Interviewer: What chemical problem does this site on the glutaredoxin domain of Drosophila CG12206 pose?

Designer: It mixes exposed hydrophobic side chains, largely on loops, with charged and polar neighbours. A binder has to cover the greasy surface without stranding polar groups away from water.

Interviewer: The target sequence is: NVKNYMEKDVGKVVLYTTSMGIIRDTYAKCANVKKILRTLLIKFEERDIFMSVEYQQEMRERMQDETIRVPQLFVEGQLIGDANIVERLNESGELRQLLRPYKSIA

The starting design, a helical minibinder of 82 residues, is: MTKEERKRALLEVIEREFGEVARRAPGGLSPEEKRMLRNLAVIAAGAVGEKPLSAAEIRRKVRQVARDAAALIEDYRRRKAQ

Here is the predicted structure of the unmutated complex.
Amino acid sequence: NVKNYMEKDVGKVVLYTTSMGIIRDTYAKCANVKKILRTLLIKFEERDIFMSVEYQQEMRERMQDETIRVPQLFVEGQLIGDANIVERLNESGELRQLLRPYKSIA
Amino acid sequence: MTKEERKRALLEVIEREFGEVARRAPGGLSPEEKRMLRNLAVIAAGAVGEKPLSAAEIRRKVRQVARDAAALIEDYRRRKAQ
Repeated sequence: NVKNYMEKDVGKVVLYTTSMGIIRDTYAKCANVKKILRTLLIKFEERDIFMSVEYQQEMRERMQDETIRVPQLFVEGQLIGDANIVERLNESGELRQLLRPYKSIA
Repeated sequence: MTKEERKRALLEVIEREFGEVARRAPGGLSPEEKRMLRNLAVIAAGAVGEKPLSAAEIRRKVRQVARDAAALIEDYRRRKAQ
């Protein structure tokens, strides 16, 4: 399982997220992380857990937790963290440096 | 209360409140609506469980999310009928 995710996620920035707005705080956290990544011009793949039971199962395995918590950011198969961690890394400038290899070229 | 006991209590409240949404739905839920409701319950459990809330606060938050889920299903049904 771990090797399978590392192989699937080679070269990728992956964000597990929800598009479902009725859980307002969670939706807002997801939207904020997406905004941060877009402002930094990062190419990333969204995996919407509202739309896919398979993504829910992936998350349970990767997080080793039965409870699904979004957003979660992964880089090259490695967990970076949730919204709080991403926001702190962004404010410190560390996120920009970490994600430089994954910038979209315009 | 241990973290595991608190998680179990949260899931029991989720099951109760979201089950009520299903039971109250006029004509019962379609398979698609059931899937929507279950996926909402999964997200709600994660969101409510992130904070160290009291049992009363958990119950209040879950009830509100369940009411919003019921409204979502009503809205979904209305759009399908048009």

What kind of evidence do we have?

Designer: Every structure and outcome here is a prediction, and none rests on a binding measurement. Each trial mutates the binder and is compared with the running best, initially the starting design.

Interviewer: The first trial pairs E50M, in a loop, with L72N, in helix 3. What happens?

Designer: The predicted effect is negative. Beforehand, binder E50 forms a salt bridge with target K29 and rests against R69, while binder L72 lies on target M20. The variant has no reliable placement on the target. Losing either the charge or the hydrophobic contact could be responsible.

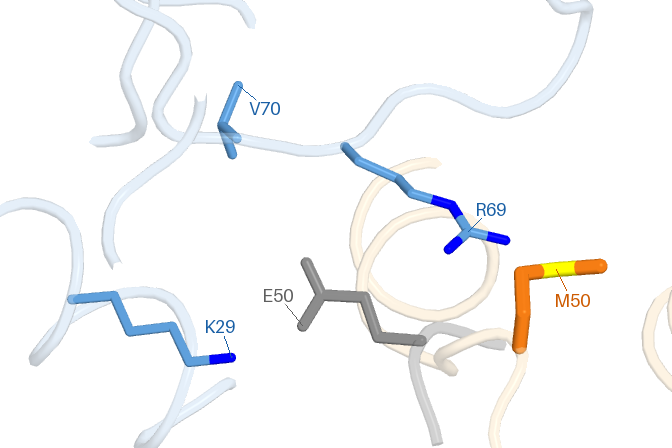
E50M overlaid on the earlier pose, with the old side chain gray, the new one orange and target K29, R69 and V70 blue. These views use one predicted model apiece and draw its polar contacts as dashes; only those that persist from model to model count as bonds in the text.

Interviewer: What about L40V with V42I, both in helix 2?

Designer: Together they are predicted to be deleterious. Binder L40 ordinarily touches target M20, I22 and F50, and binder V42 meets target I68. One side chain shrinks and the other grows, which may upset the fit, but the bound arrangement is too uncertain to show how.

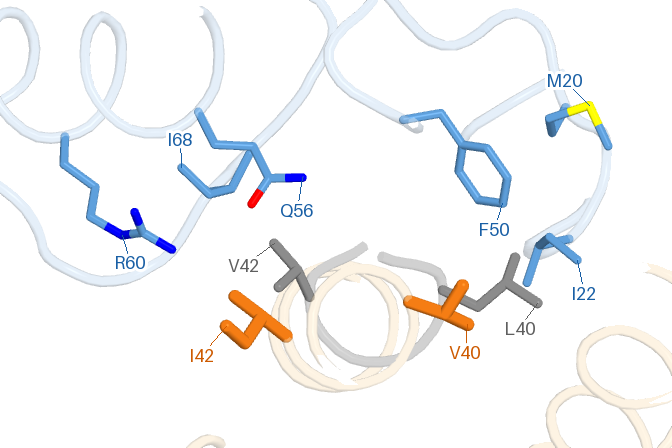
L40V and V42I with target M20, I22, F50, Q56, R60 and I68.

Interviewer: And G46Y, further along that helix?

Designer: It is predicted to be damaging. Binder G46 just grazes target T67, I68 and R69, and with tyrosine no convincing complex emerges. Glycine has only a hydrogen for a side chain, so I suspect the helix passes too close to this loop to admit a ring.

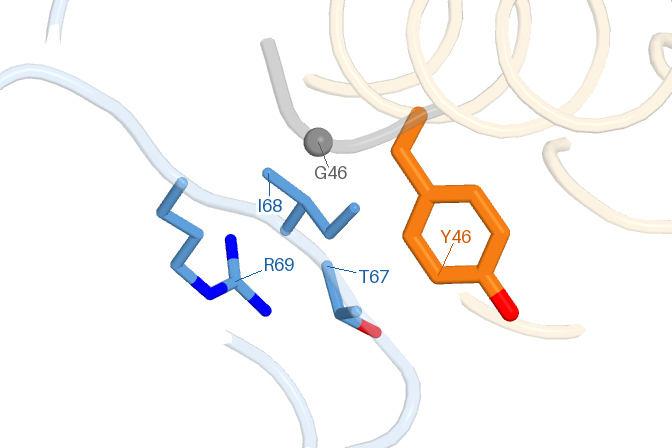
G46Y beside target T67, I68 and R69.

Interviewer: How does L72Y fare?

Designer: The predicted effect is strongly positive, and this becomes the running best. Where leucine contacts target M20, tyrosine reaches M20, I22 and F50. Binder V42 also gains contact with target Q56. The broad ring probably covers more of the hydrophobic patch, and its hydroxyl could suit a position near solvent.

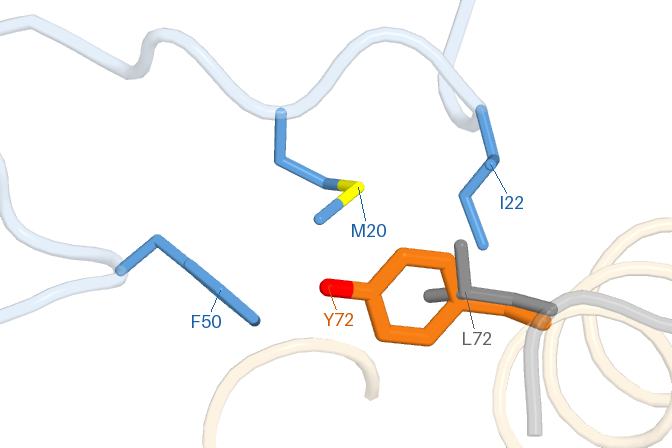
L72Y with target M20, I22 and F50.

Interviewer: With Y72 in place, what does L40V do alone?

Designer: It is predicted to be neutral, so leucine stays. Valine keeps the contact with target I22 but gives up M20 and F50. Binder Y72 covers those same residues, which may cushion the loss. This casts some suspicion on V42I in the earlier pair, although that design lacks the tyrosine.

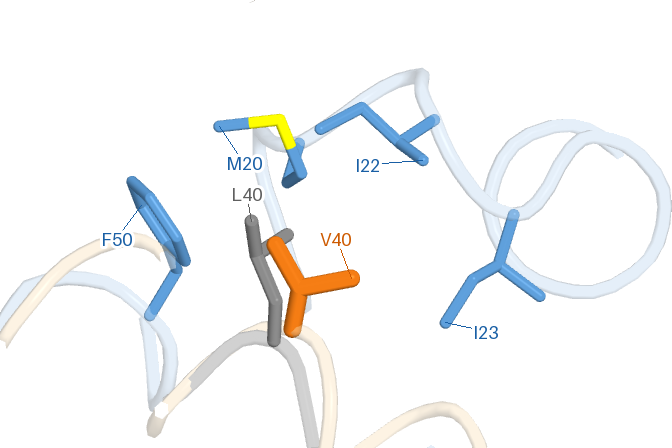
L40V with target M20, I22, I23 and F50.

Interviewer: What comes of K7V, in helix 1?

Designer: It is predicted to be beneficial and joins the running best. Lysine forms a salt bridge with target D65, whereas valine only brushes target T67. The contacts do not explain the gain, though exposed salt bridges often contribute little, because water already solvates both charges well.

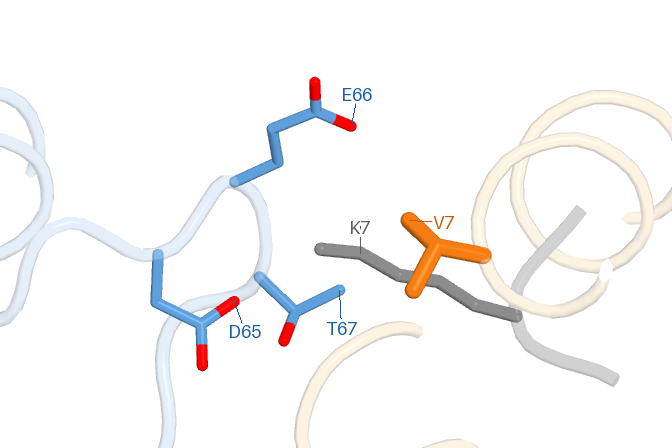
K7V near target D65, E66 and T67.

Interviewer: And A44P, in helix 2?

Designer: That is predicted to be severely damaging. Alanine makes only glancing contact with target I23, and the proline variant cannot be placed with confidence. Proline lacks the amide hydrogen needed for helical hydrogen bonding, so it likely distorts the helix carrying much of the interface.

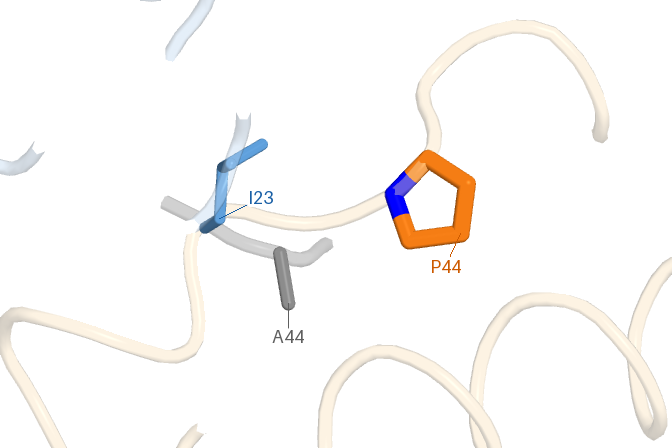
A44P overlaid on the earlier pose, beside target I23.

Interviewer: What does G46V do?

Designer: Its predicted effect is strongly negative. Glycine's light contact with target T67, I68 and R69 gives way to an uncertain binding mode. Valine is much smaller than tyrosine, but it branches right beside the backbone, so the same lack of room could explain both results.

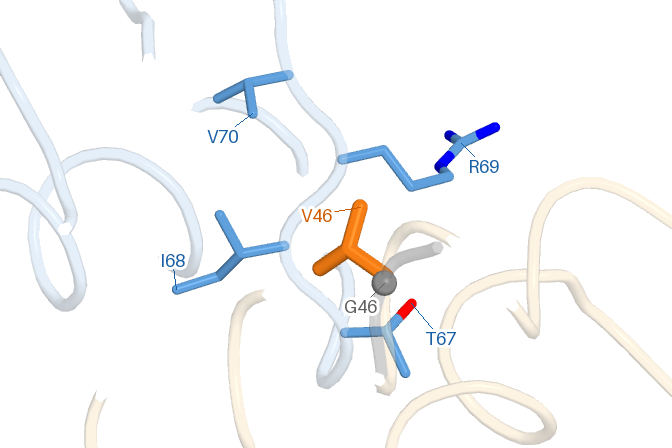
G46V overlaid on the earlier pose, with target T67, I68, R69 and V70.

Interviewer: How about L40F?

Designer: It is predicted to be highly deleterious. Phenylalanine touches target M20, I22 and F50 just as leucine does, and binder E50 picks up contact with target R69, so the contacts alone give no explanation. Perhaps a rigid ring fits awkwardly in a space that accepts leucine or valine.

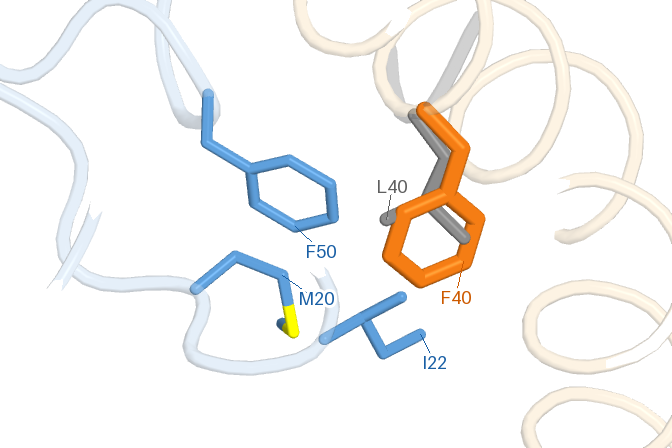
L40F with target M20, I22 and F50.

Interviewer: And V65M, in helix 3?

Designer: This is predicted to be tolerated, with no real gain, so valine remains. Either side chain rests on target I23, and binder E50 again adds contact with target R69. Methionine's extra length finds no new partner, suggesting that a small hydrophobic residue is enough here.

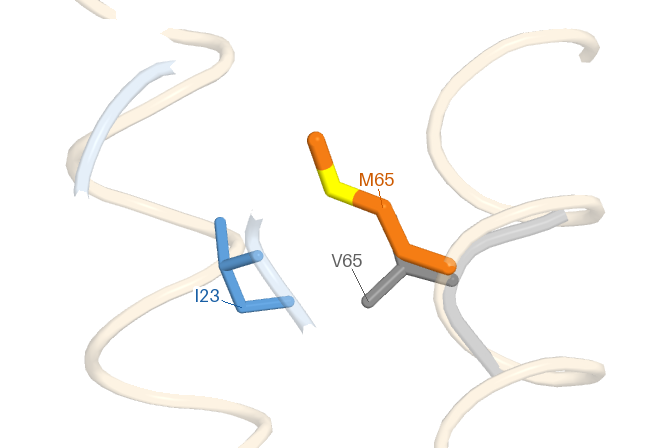
V65M beside target I23.

Interviewer: What happens when V42Q is combined with E50D?

Designer: The predicted effect is negative, and large. In the running best, binder V42 sits against target Q56 and I68, and binder E50 pairs with target K29. The variant has no dependable docking geometry. Glutamine brings polarity to a partly hydrophobic contact and aspartate shortens the charge's reach, so either could contribute.

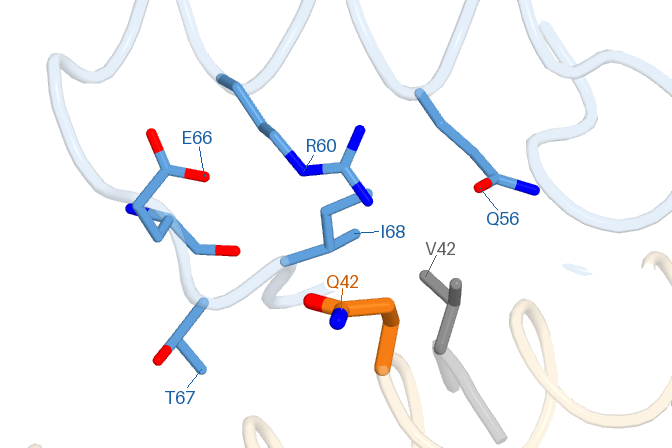
V42Q with target Q56, R60, E66, T67 and I68.

Interviewer: What about Y72L, which restores the starting residue?

Designer: It is predicted to be very damaging. In this comparison both residues touch target M20 and I22, so the partners alone do not account for it. Still, the swap favors tyrosine in both directions, plausibly because the ring buries more surface.

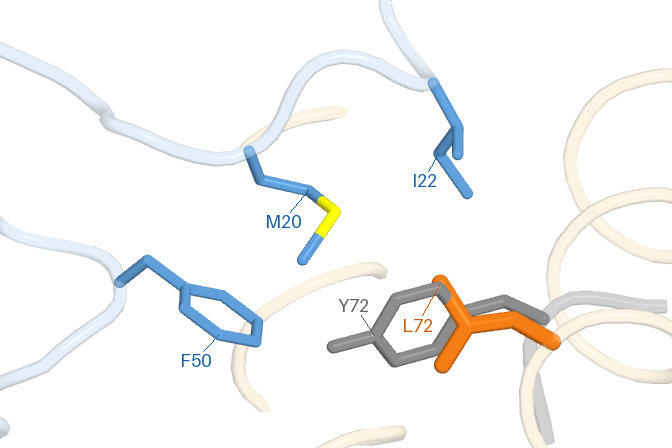
Y72L with target M20, I22 and F50.

Interviewer: And G46F?

Designer: Phenylalanine is predicted to be strongly deleterious. Where glycine skims target T67, I68 and R69, the ring leaves no trustworthy model of the complex. Tyrosine, valine and phenylalanine all lose to glycine, which suggests that a lightly contacting position can have very little space to fill.

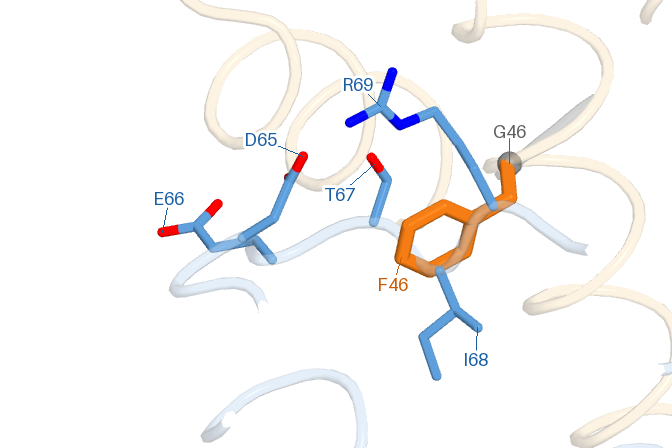
G46F overlaid on the earlier pose, with target D65 through R69.

Interviewer: How do R35Q and L40I, both in helix 2, fare together?

Designer: They are predicted to be advantageous, and both enter the running best. Binder R35 has no consistent partner, while glutamine lightly touches target V53. Isoleucine keeps leucine's contact with target M20 but not, in this model, I22 or F50. Elsewhere, binder E50 gains target R69 and binder D68 gains target I22. The helices may settle a little differently, but neither mutation can be credited alone.

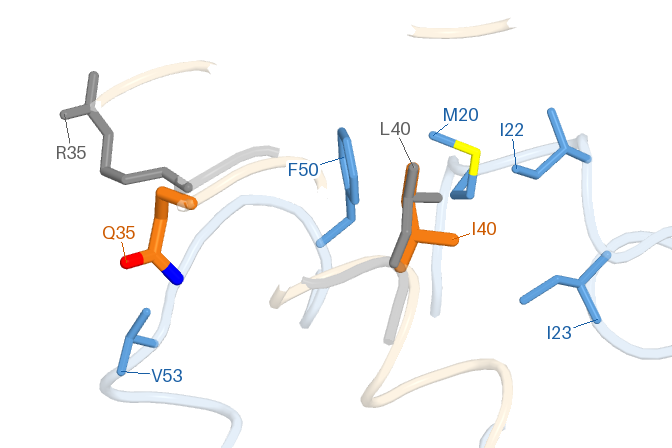
R35Q and L40I with target M20, I22, I23, F50 and V53.

Interviewer: What about V7K together with V48Y, in helix 2?

Designer: The predicted effect is positive, and both are carried forward. Like valine, binder K7 only grazes target T67. Binder Y48 brushes target I23, where V48 has no lasting contact. More changes elsewhere: binder Q35, M36 and I43 gain packing against target V53, F50 and T26 respectively, while binder E50 loses its salt bridge to target K29. Since V7K undoes an earlier improvement, tyrosine may be the contributor, but no trial isolates it.

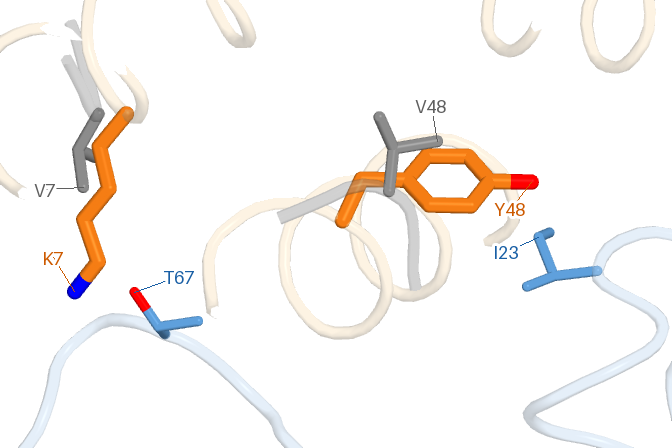
V7K and V48Y with target I23 and T67, the old binder overlaid on the new pose.

Interviewer: What does K51H do in the binder's loop?

Designer: It is predicted to be neutral, and lysine is retained. Histidine gives up the salt bridge to target D25 and finds no stable partner, while binder E50 forms a salt bridge with target R69. One ion pair may offset the other, or neither may matter much.

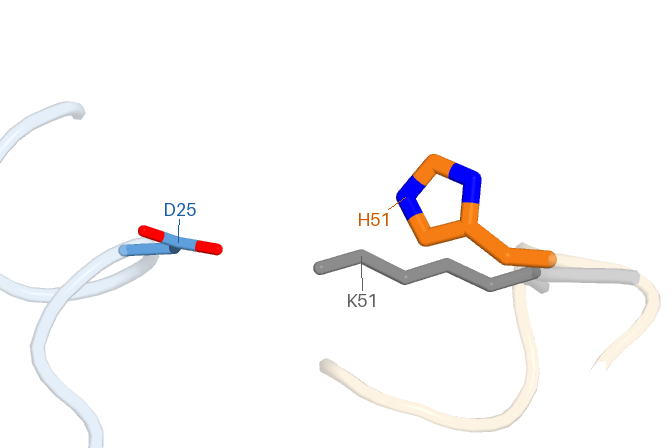
K51H near target D25.

Interviewer: And I43W, in helix 2, with K51R?

Designer: That pair is predicted to be severely deleterious. Binder I43 nestles among target T18, M20, I23, T26, I49 and F50, and binder K51 pairs with target D25. The variant's position on the target is unresolved. Arginine preserves the charge, so tryptophan overfilling the pocket is the likelier cause, though the two are not separated.

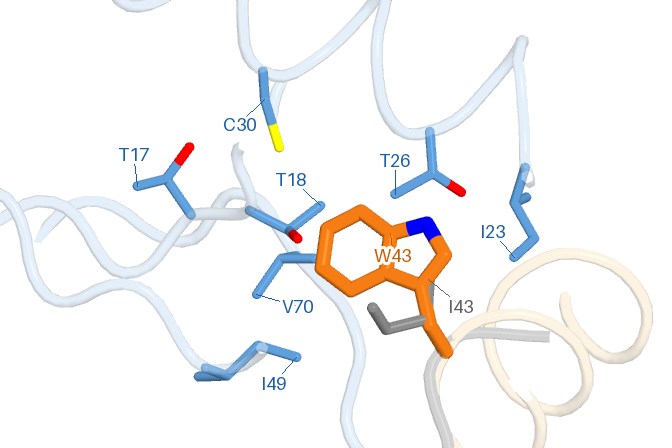
I43W overlaid on the earlier pose, with target residues including T18, I23, T26 and I49.

Interviewer: How about I40V with I43Q?

Designer: Here the predicted effect is strongly negative. In the running best, binder I40 is now modelled against target M20, I22 and F50, next to the pocket holding binder I43. The variant yields no credible bound structure. Valine at position 40 is tolerated in an earlier design, so I suspect the glutamine, whose amide is costly to bury without hydrogen-bond partners.

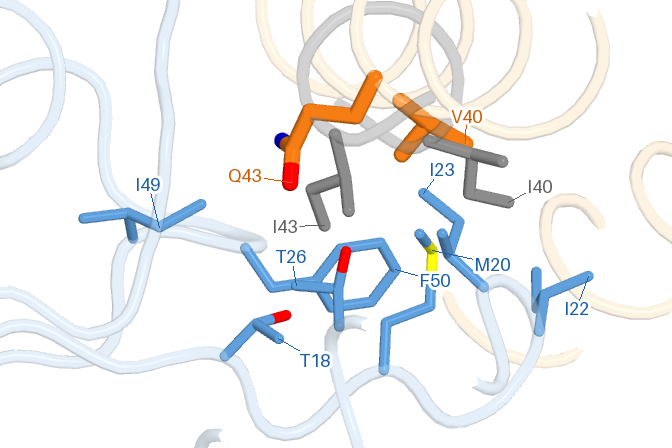
I40V and I43Q with target T18, M20, I22, I23, T26, I49 and F50.

Interviewer: What happens with N39M, in helix 2?

Designer: It is predicted to be damaging. Asparagine lies against target F50 and hydrogen-bonds to its backbone and to target Q56. Methionine touches target F50, V53 and Q56 but makes neither bond. Binder Q35, M36 and V42 also lose their respective contacts with target V53, F50 and Q56. Those directional hydrogen bonds may hold the helix in register.

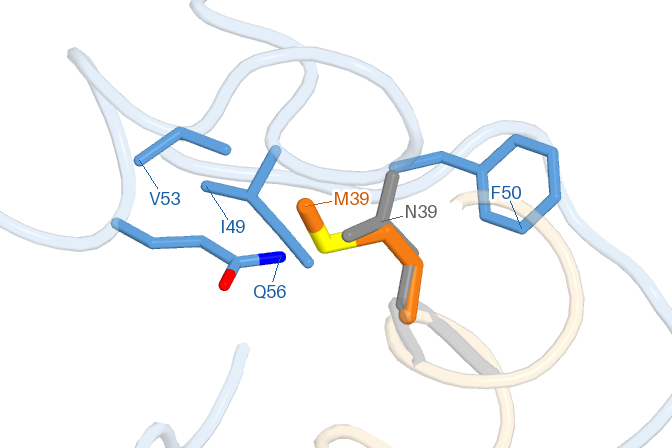
N39M with target I49, F50, V53 and Q56.

Interviewer: Which design ranks best overall?

Designer: The one carrying R35Q, L40I, V48Y and L72Y, with position 7 back at its starting lysine. It ranks far above the start, and its interface is predicted with confidence.

Its sequence is: MTKEERKRALLEVIEREFGEVARRAPGGLSPEEKQMLRNIAVIAAGAYGEKPLSAAEIRRKVRQVARDAAAYIEDYRRRKAQ

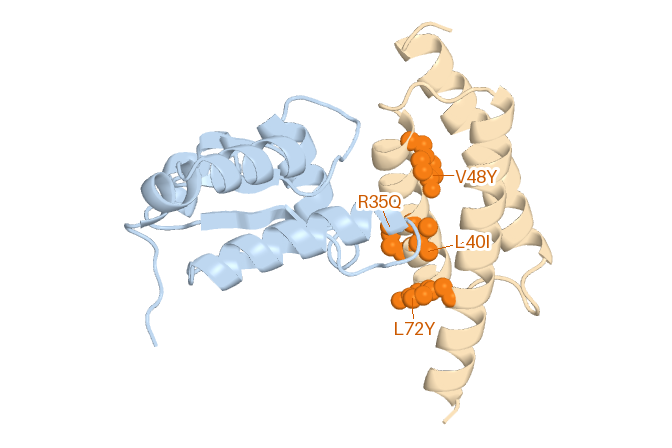
The whole final complex, with the target pale blue, the binder pale orange and side chains that differ from the start as orange spheres.

Interviewer: So what does this target want from a binder?

Designer: The predictions favor closely fitted hydrophobic cover over target M20, I22, I23, I49 and F50. On binder helix 2, that means isoleucine in the pocket at 43, an aliphatic residue such as isoleucine at 40, and asparagine at 39 for its hydrogen bonds, flanked by M36 and V42. On helix 3, they favor tyrosine at 72 over leucine by a wide margin, while valine or methionine serves at 65. Individual salt bridges around the edge appear less important.

They argue against larger residues in place of binder G46, proline at 44, phenylalanine at 40 and methionine at 39. Bulky or polar replacements at 43 also look unfavorable, although that evidence, like the support for Q35, I40 and Y48, comes only from paired mutations.